The target was YtcD, a putative bacterial HTH-type transcriptional regulator: MRKQYTAITAATDAENALKLIEGRWKLLILFNLFGGQVKRFSELERHIPGISQKMLIQQLRQLEIDGLVKRIVHHQVPPKVEYCMTDWGQSLCPALDALLKWFELREELASKDISPMNHQS

The starting design was a 90-residue minibinder: MARRRRRLTAEDREFLRNMARALATNAKYAGLPELVEKAEEFMKNPSIEGFERLLREQAEIYESKGLEDFYRLMRSVFEEQLESFKRRRR

The two are predicted to dock like this:
């Protein structure tokens, strides 16, 4: 169902959506989990250089609270805990594709802006 | 027989199903029901060749709808994960 927007409500919702993924660590976690990946805490820590364990715990908890990531507990000996995307979390992937495409334009436009504007008509 | 060297385990098939499930989730939100159906059919009998075919179908369908901007990241993610999976099985 399509939501009607004013400029104010669109800006508010965009800000709220961006807050769910803001910061470098959340995006790195999400990119490690996109595509149906199921990973242990230690695997995520290893694939995200520079993150502390305290920060990874904090970020995973927030992503779980926000509904982007789910924690899977396997009751076995020893216990096994894994993380994966929720369906809603996975659906963020195409939005990030579009965002990355948009970001690529910055480099192209900056180059052309220097070159095409040398000659004012 | 010489061709029987690398059967997929139950865990291998579930790994492939998880990738296809993620692909189907993205296709659903992109409004591509044909691709959702293809992913669901793949999940009934997963294979490496089958998933490679599913990736080609993903590309064809997304591009035919002018949605290639929603596909580039997913293609890279699935290709990298499939290659990593193949290496782990050896």
């Amino acid at each position: 169902m399509r939501k009607q927007y004013t400029a104010i409500t669109a800006a508010t919702d965009a800000e709220n959506a961006l807050k769910l993924i803001e910061g470098r660590w959340k995006l790195l976690i999400l990119f490690n989990l996109f595509g149906g990946q199921v990973k242990r805490f230690s695997e995520l820590e290893r694939h995200i250089p520079g993150i502390s364990q305290k920060m990874l715990i904090q970020q995973l908890r927030q992503l779980e609270i926000d509904g982007l990531v789910k924690r899977i507990v396997h009751h076995q000996v020893p216990p096994k805990v894994e993380y994966c995307m929720t369906d809603w979390g996975q659906s963020l992937c195409p939005a990030l594709d579009a965002l990355l495409k948009w970001f690529e334009l910055r480099e192209e436009l900056a180059s052309k802006d220097i070159s095409p504007m040398n000659h004012q008509s | 027989m010489a061709r029987r060297r690398r059967r997929l385990t139950a865990e291998d098939r579930e790994f492939l199903r998880n990738m296809a499930r993620a692909l189907a989730t993205n296709a659903k939100y992109a409004g591509l029901p044909e691709l959702v159906e293809k992913a669901e059919e793949f999940m009934k009998n997963p294979s490496i060749e089958g998933f490679e075919r599913l990736l080609r179908e993903q590309a064809e369908i997304y591009e035919s709808k002018g949605l290639e901007d929603f596909y580039r990241l997913m293609r890279s993610v699935f290709e990298e994960q499939l290659e990593s999976f193949k290496r782990r099985r050896r």

The site combined a helical stretch of the target, from Asp87 to Glu104, with a patch around Phe31 and the loop from Phe34 to Gln37. The binder met it with its first and fourth helices. All structures and binding outcomes here were computed, and none was measured. Each step modified the current lead, the best design up to that point.

## Step 1: Positions 69 and 77

Asp69→Tyr and Val77→Met were modeled together and appeared to impair binding severely. In the binder's fourth helix, Asp69 had formed a salt bridge with target Lys101, and Val77 had rested against target Phe34. The variant could not be placed reliably, so neither change could be singled out.

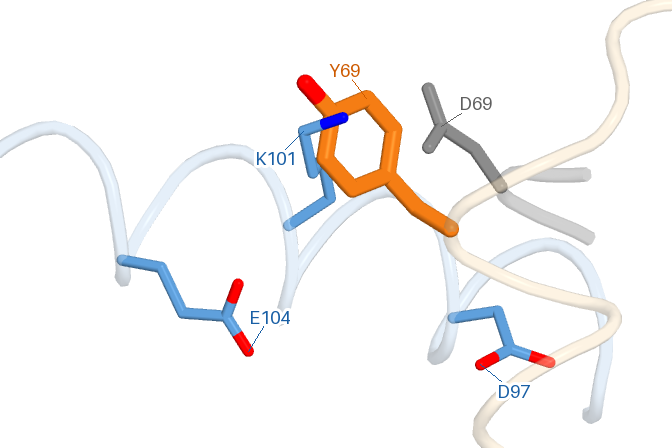
Asp69→Tyr laid onto the earlier pose near target Asp97, Lys101 and Glu104, with the old side chain gray, the new one orange and target residues blue. Throughout, dashed lines are the polar contacts of just the one model drawn; the text goes by what most predictions agree on, which may be fewer bonds.

## Step 2: Positions 70 and 81

With Phe70→Leu and Gln81→His, predicted engagement of the target intensified, making this the current lead. Position 70 only grazed the target before and after. His81 kept glutamine's hydrogen bond to the backbone of target Phe34 but lost the one to Gln37, while binder Leu73 gained contact with target Leu100. That nonpolar packing may have helped, though neither change was tested alone.

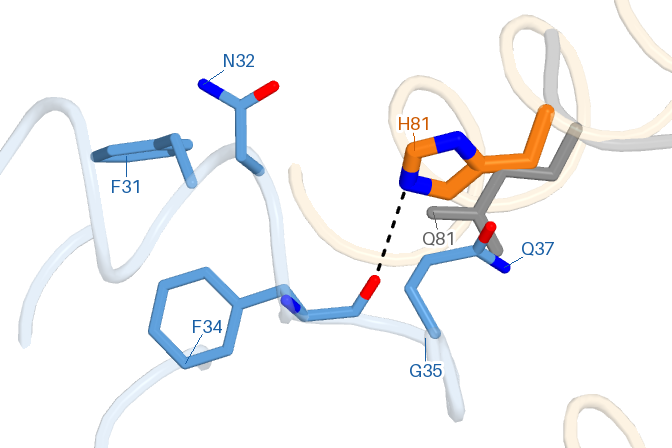
Gln81→His beside target Phe34, Gly35 and Gln37.

## Step 3: Position 25

In the presence of Thr25→Ile, predicted binding was about the same, and the lead stood. This first-helix position lay against target Asp87 and Gln90, and isoleucine also reached Ser91. Extra hydrocarbon probably had little to gain on so polar a surface.

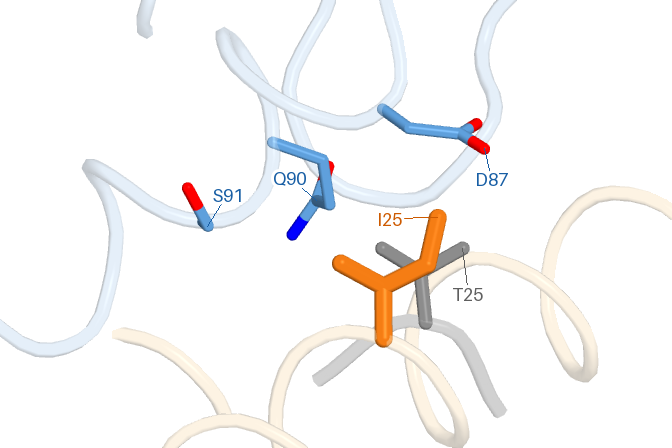
Thr25→Ile beside target Asp87, Gln90 and Ser91.

## Step 4: Positions 70 and 73

Predicted binding strength for Leu70→Tyr with Leu73→Glu was far below the lead's. No dependable pose emerged. Binder Leu73 had nestled among target Phe31, Cys93, Leu96 and Leu100, beside Asp97. Burying a carboxylate in a greasy pocket next to another acid was the likelier problem, although the tyrosine may have contributed.

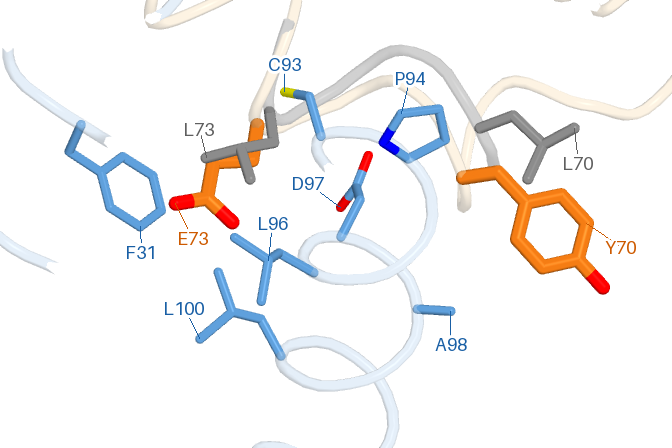
Leu73→Glu and Leu70→Tyr laid onto the earlier pose near target Phe31, Cys93, Asp97 and Leu100.

## Step 5: Position 69

The Asp69→Lys variant was predicted to bind much less tightly than the lead. Lysine still touched target Lys101, but the salt bridge was gone and two positive charges now met. New contacts elsewhere did not compensate, suggesting that this position needed its negative charge.

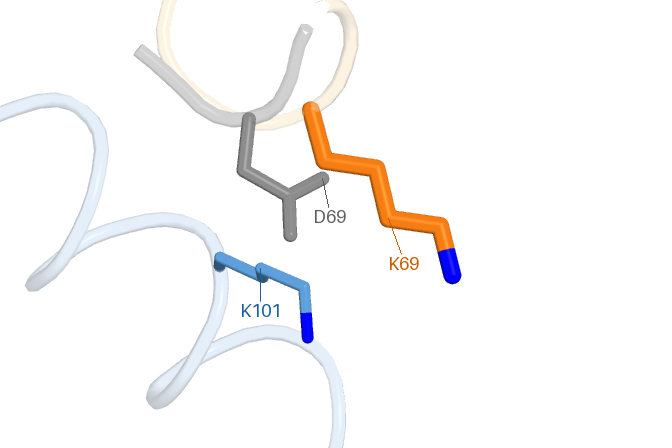
Asp69→Lys beside target Lys101.

## Step 6: Position 18

Next came Asn18→Tyr, whose computed binding was far weaker than the lead's. Asparagine, in the binder's first helix, had sat against target Gly36. A rigid ring may have fitted poorly against that loop, but without a trustworthy pose the cause stayed uncertain.

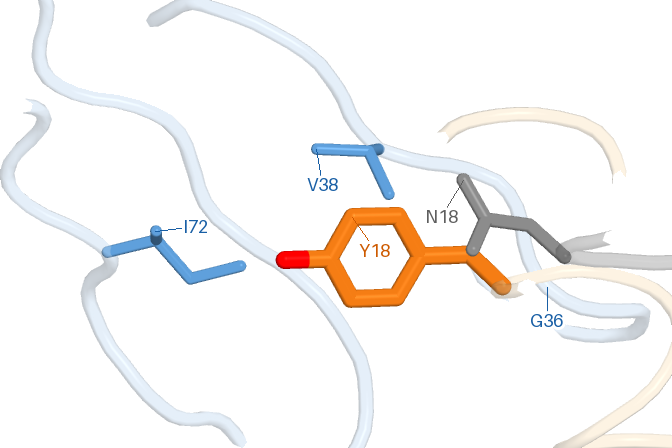
Asn18→Tyr near target Gly36, Val38 and Ile72.

## Step 7: Positions 69 and 73

Modeling Asp69→Gln with Leu73→Phe pointed to sharply impaired binding. Phe73 retained most of leucine's pocket contacts, apart from target Leu96, while neutral Gln69 touched target Lys101 without a salt bridge. Given step 5, the missing charge was the likelier cause.

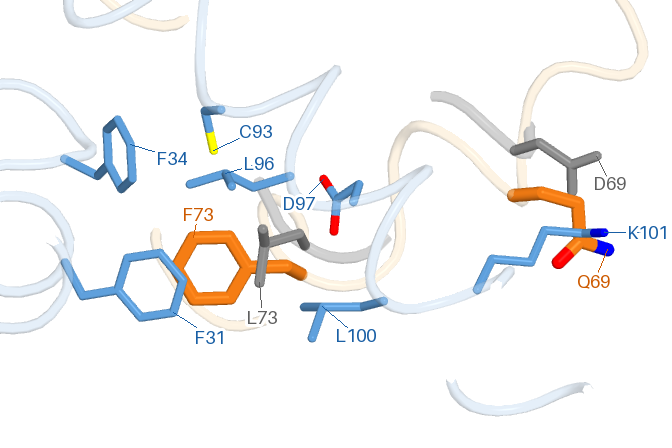
Leu73→Phe and Asp69→Gln near target Phe31, Cys93, Leu100 and Lys101.

## Step 8: Position 74

With Met74→Ser, computed engagement increased, and the variant became the current lead. Methionine, in the fourth helix, had leaned on target Cys93. Serine instead touched Pro94 and hydrogen-bonded to Asp97 through both side chain and backbone. A small hydroxyl-bearing residue seemed better suited to that carboxylate than a long nonpolar one.

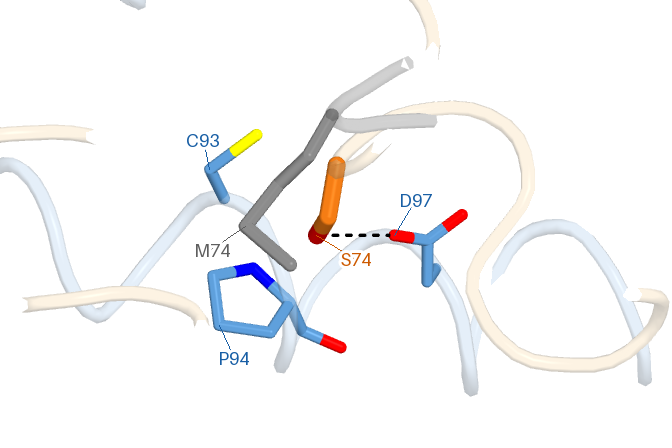
Met74→Ser beside target Cys93, Pro94 and Asp97.

## Step 9: Positions 73 and 77

In the presence of Leu73→Phe and Val77→Pro, modeled binding was greatly diminished. Phe73 reached target Leu100 but left Cys93, and binder Tyr71 came away from target Pro94 and Asp97. Val77 had only brushed target Gly35, and proline made no lasting contact. Lacking a backbone NH, it may have distorted the fourth helix.

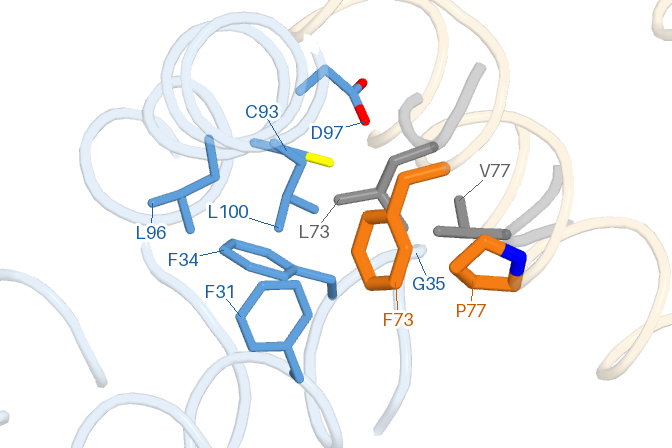
Leu73→Phe and Val77→Pro near target Phe31, Gly35, Cys93 and Leu100.

## Step 10: Positions 18 and 73

Predicted binding strength for Asn18→Arg with Leu73→Phe was higher than the lead's, so both changes were carried forward. Arg18 extended past target Gly36 to Val38, perhaps flexing where tyrosine could not. Phe73 kept target Phe31 and Cys93 and added Leu100, apparently filling the pocket more fully. The credit could not be divided, but the result suggested that phenylalanine's partner changes had caused the losses in steps 7 and 9.

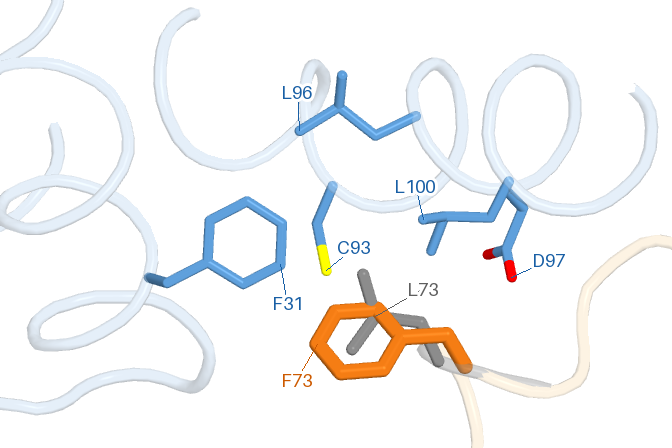
Leu73→Phe among target Phe31, Cys93, Leu96, Asp97 and Leu100.

## Step 11: Positions 70 and 71

The variant with Leu70→Phe and Tyr71→Lys was expected to bind far less tightly than the lead. Position 70 remained peripheral. Binder Tyr71 had covered target Pro94 and Asp97, whereas lysine found no stable contact. Aromatic rings pack well against proline, so losing this one plausibly mattered more.

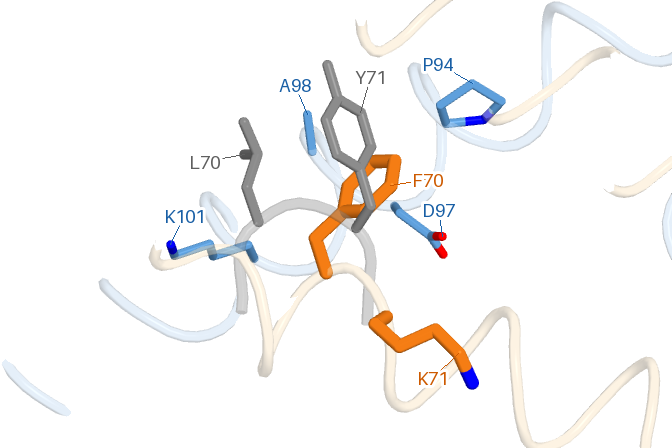
Leu70→Phe and Tyr71→Lys near target Pro94, Asp97, Ala98 and Lys101.

## Step 12: Positions 2 and 25

For Ala2→Ser with Thr25→Ile, computed binding was on par with the lead, which stayed in place. Binder position 2 lay in a loop and made no steady contact with the target. Ile25 added target Asp87 to Gln90 and Ser91, again without evident benefit.

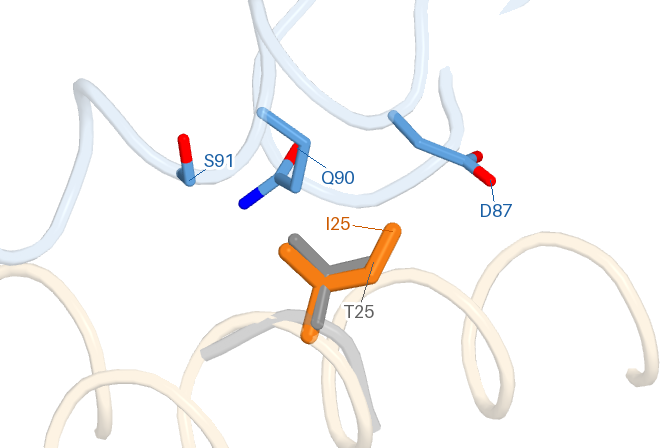
Thr25→Ile against target Asp87, Gln90 and Ser91.

## Step 13: Positions 19 and 26

Met19→Phe and Asn26→Thr, both in the first helix, were modeled together and appeared to weaken binding greatly. Phe19 settled against target Gly36, which methionine had only skimmed. Thr26 kept target Pro94 but lost asparagine's hydrogen bond to Gln90, perhaps because it was too short. Binder Asp69 also lost its salt bridge, so the damage may have been distributed.

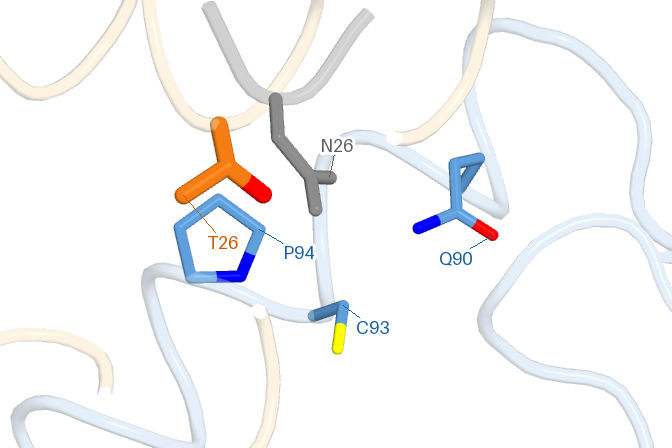
Asn26→Thr near target Gln90, Cys93 and Pro94.

## Step 14: Positions 74 and 81

With Ser74→Gly and His81→Gln, predicted engagement waned steeply. Gly74 kept the backbone hydrogen bond to target Asp97 but lost the side-chain bond and the packing on Cys93 and Pro94. Glycine also tends to destabilize helices. Gln81 bonded to the backbone of target Gly35 instead of Phe34, and either change could have contributed.

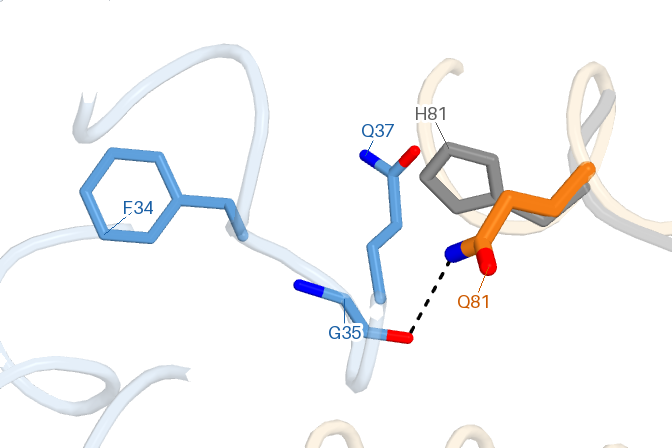
His81→Gln beside target Phe34, Gly35 and Gln37.

## Step 15: Position 11

In the presence of Glu11→Asp, computed binding was essentially unaffected, and the lead was kept. This first-helix glutamate had scarcely reached target Lys80, so the shorter aspartate probably gave up little by losing touch.

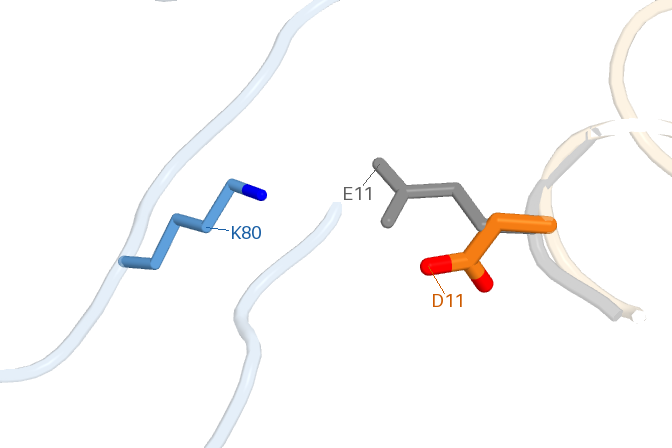
Glu11→Asp near target Lys80.

## Step 16: Positions 26 and 81

Predicted binding strength for Asn26→Asp with His81→Trp was level with the lead's, and neither change was adopted. Asp26, shaped much like asparagine, preserved the hydrogen bond to target Gln90 and the contact with Pro94. Trp81 lost histidine's hold on the target loop, and binder Tyr71 also disengaged. The contacts did not explain why those losses cost so little.

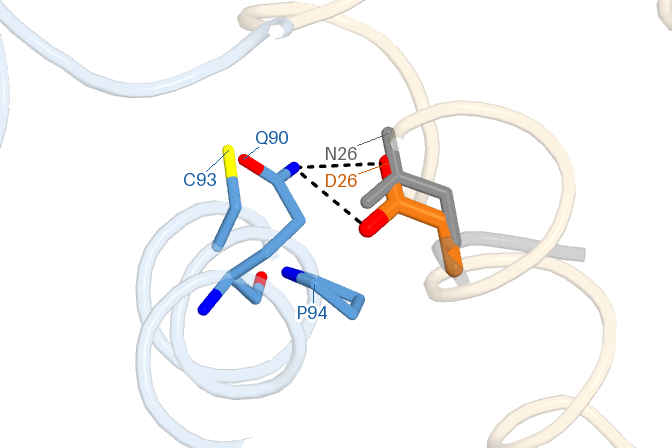
Asn26→Asp near target Gln90, Cys93 and Pro94.

## Step 17: Positions 25 and 74

The variant with Thr25→Leu and Ser74→Ile was predicted to bind much less tightly than the lead. Leu25 traded target Ser91 for Asp87. Ile74 touched target Cys93 but no longer hydrogen-bonded to Asp97. Since position 25 had tolerated isoleucine, losing the serine was the more probable cause.

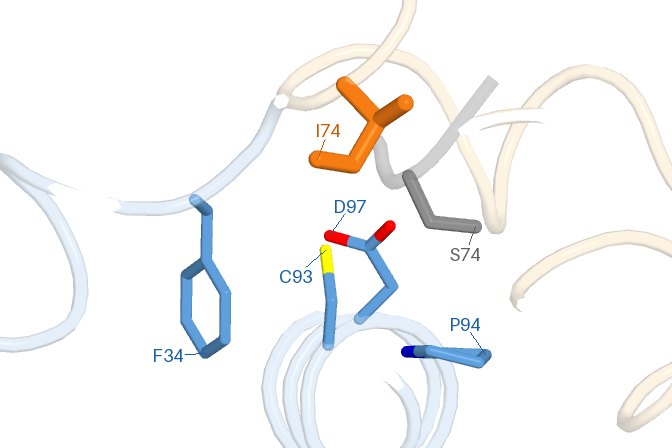
Ser74→Ile near target Phe34, Cys93, Pro94 and Asp97.

The best design overall came from step 10 and carried Asn18→Arg, Phe70→Leu, Leu73→Phe, Met74→Ser and Gln81→His. Its interface was modeled with confidence, and its predicted binding was far stronger than the starting design's.

Its sequence was: MARRRRRLTAEDREFLRRMARALATNAKYAGLPELVEKAEEFMKNPSIEGFERLLREQAEIYESKGLEDLYRFSRSVFEEHLESFKRRRR

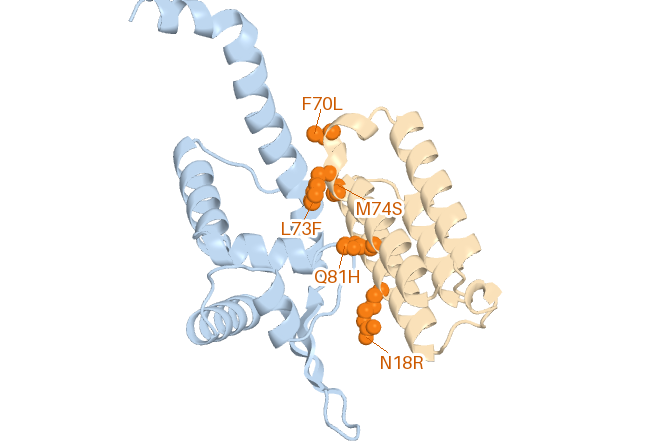
The final complex, with the target pale blue, the binder pale orange and side chains that differ from the start as orange spheres.

For this target, the predictions favored a closely fitted fourth helix on the binder. That meant an acid at 69 facing target Lys101, a large hydrophobe at 73 among Phe31, Cys93 and Leu100, and serine at 74 bonding to Asp97. Tyrosine at 71 over target Pro94 also appeared useful, and binder Arg72 paired with target Glu104 but was never varied. In the first helix, they favored asparagine or aspartate at 26 to reach target Gln90. Along the target loop, Arg18 and His81 belonged to improved designs, though neither was shown to be essential, and binder positions 2, 11 and 25 tolerated modest swaps.

The clearest things to avoid were lysine at 69 and tyrosine at 18. Paired changes also argued, less directly, against a neutral residue at 69, lysine at 71, an acid at 73, glycine or isoleucine at 74, threonine at 26 and proline at 77.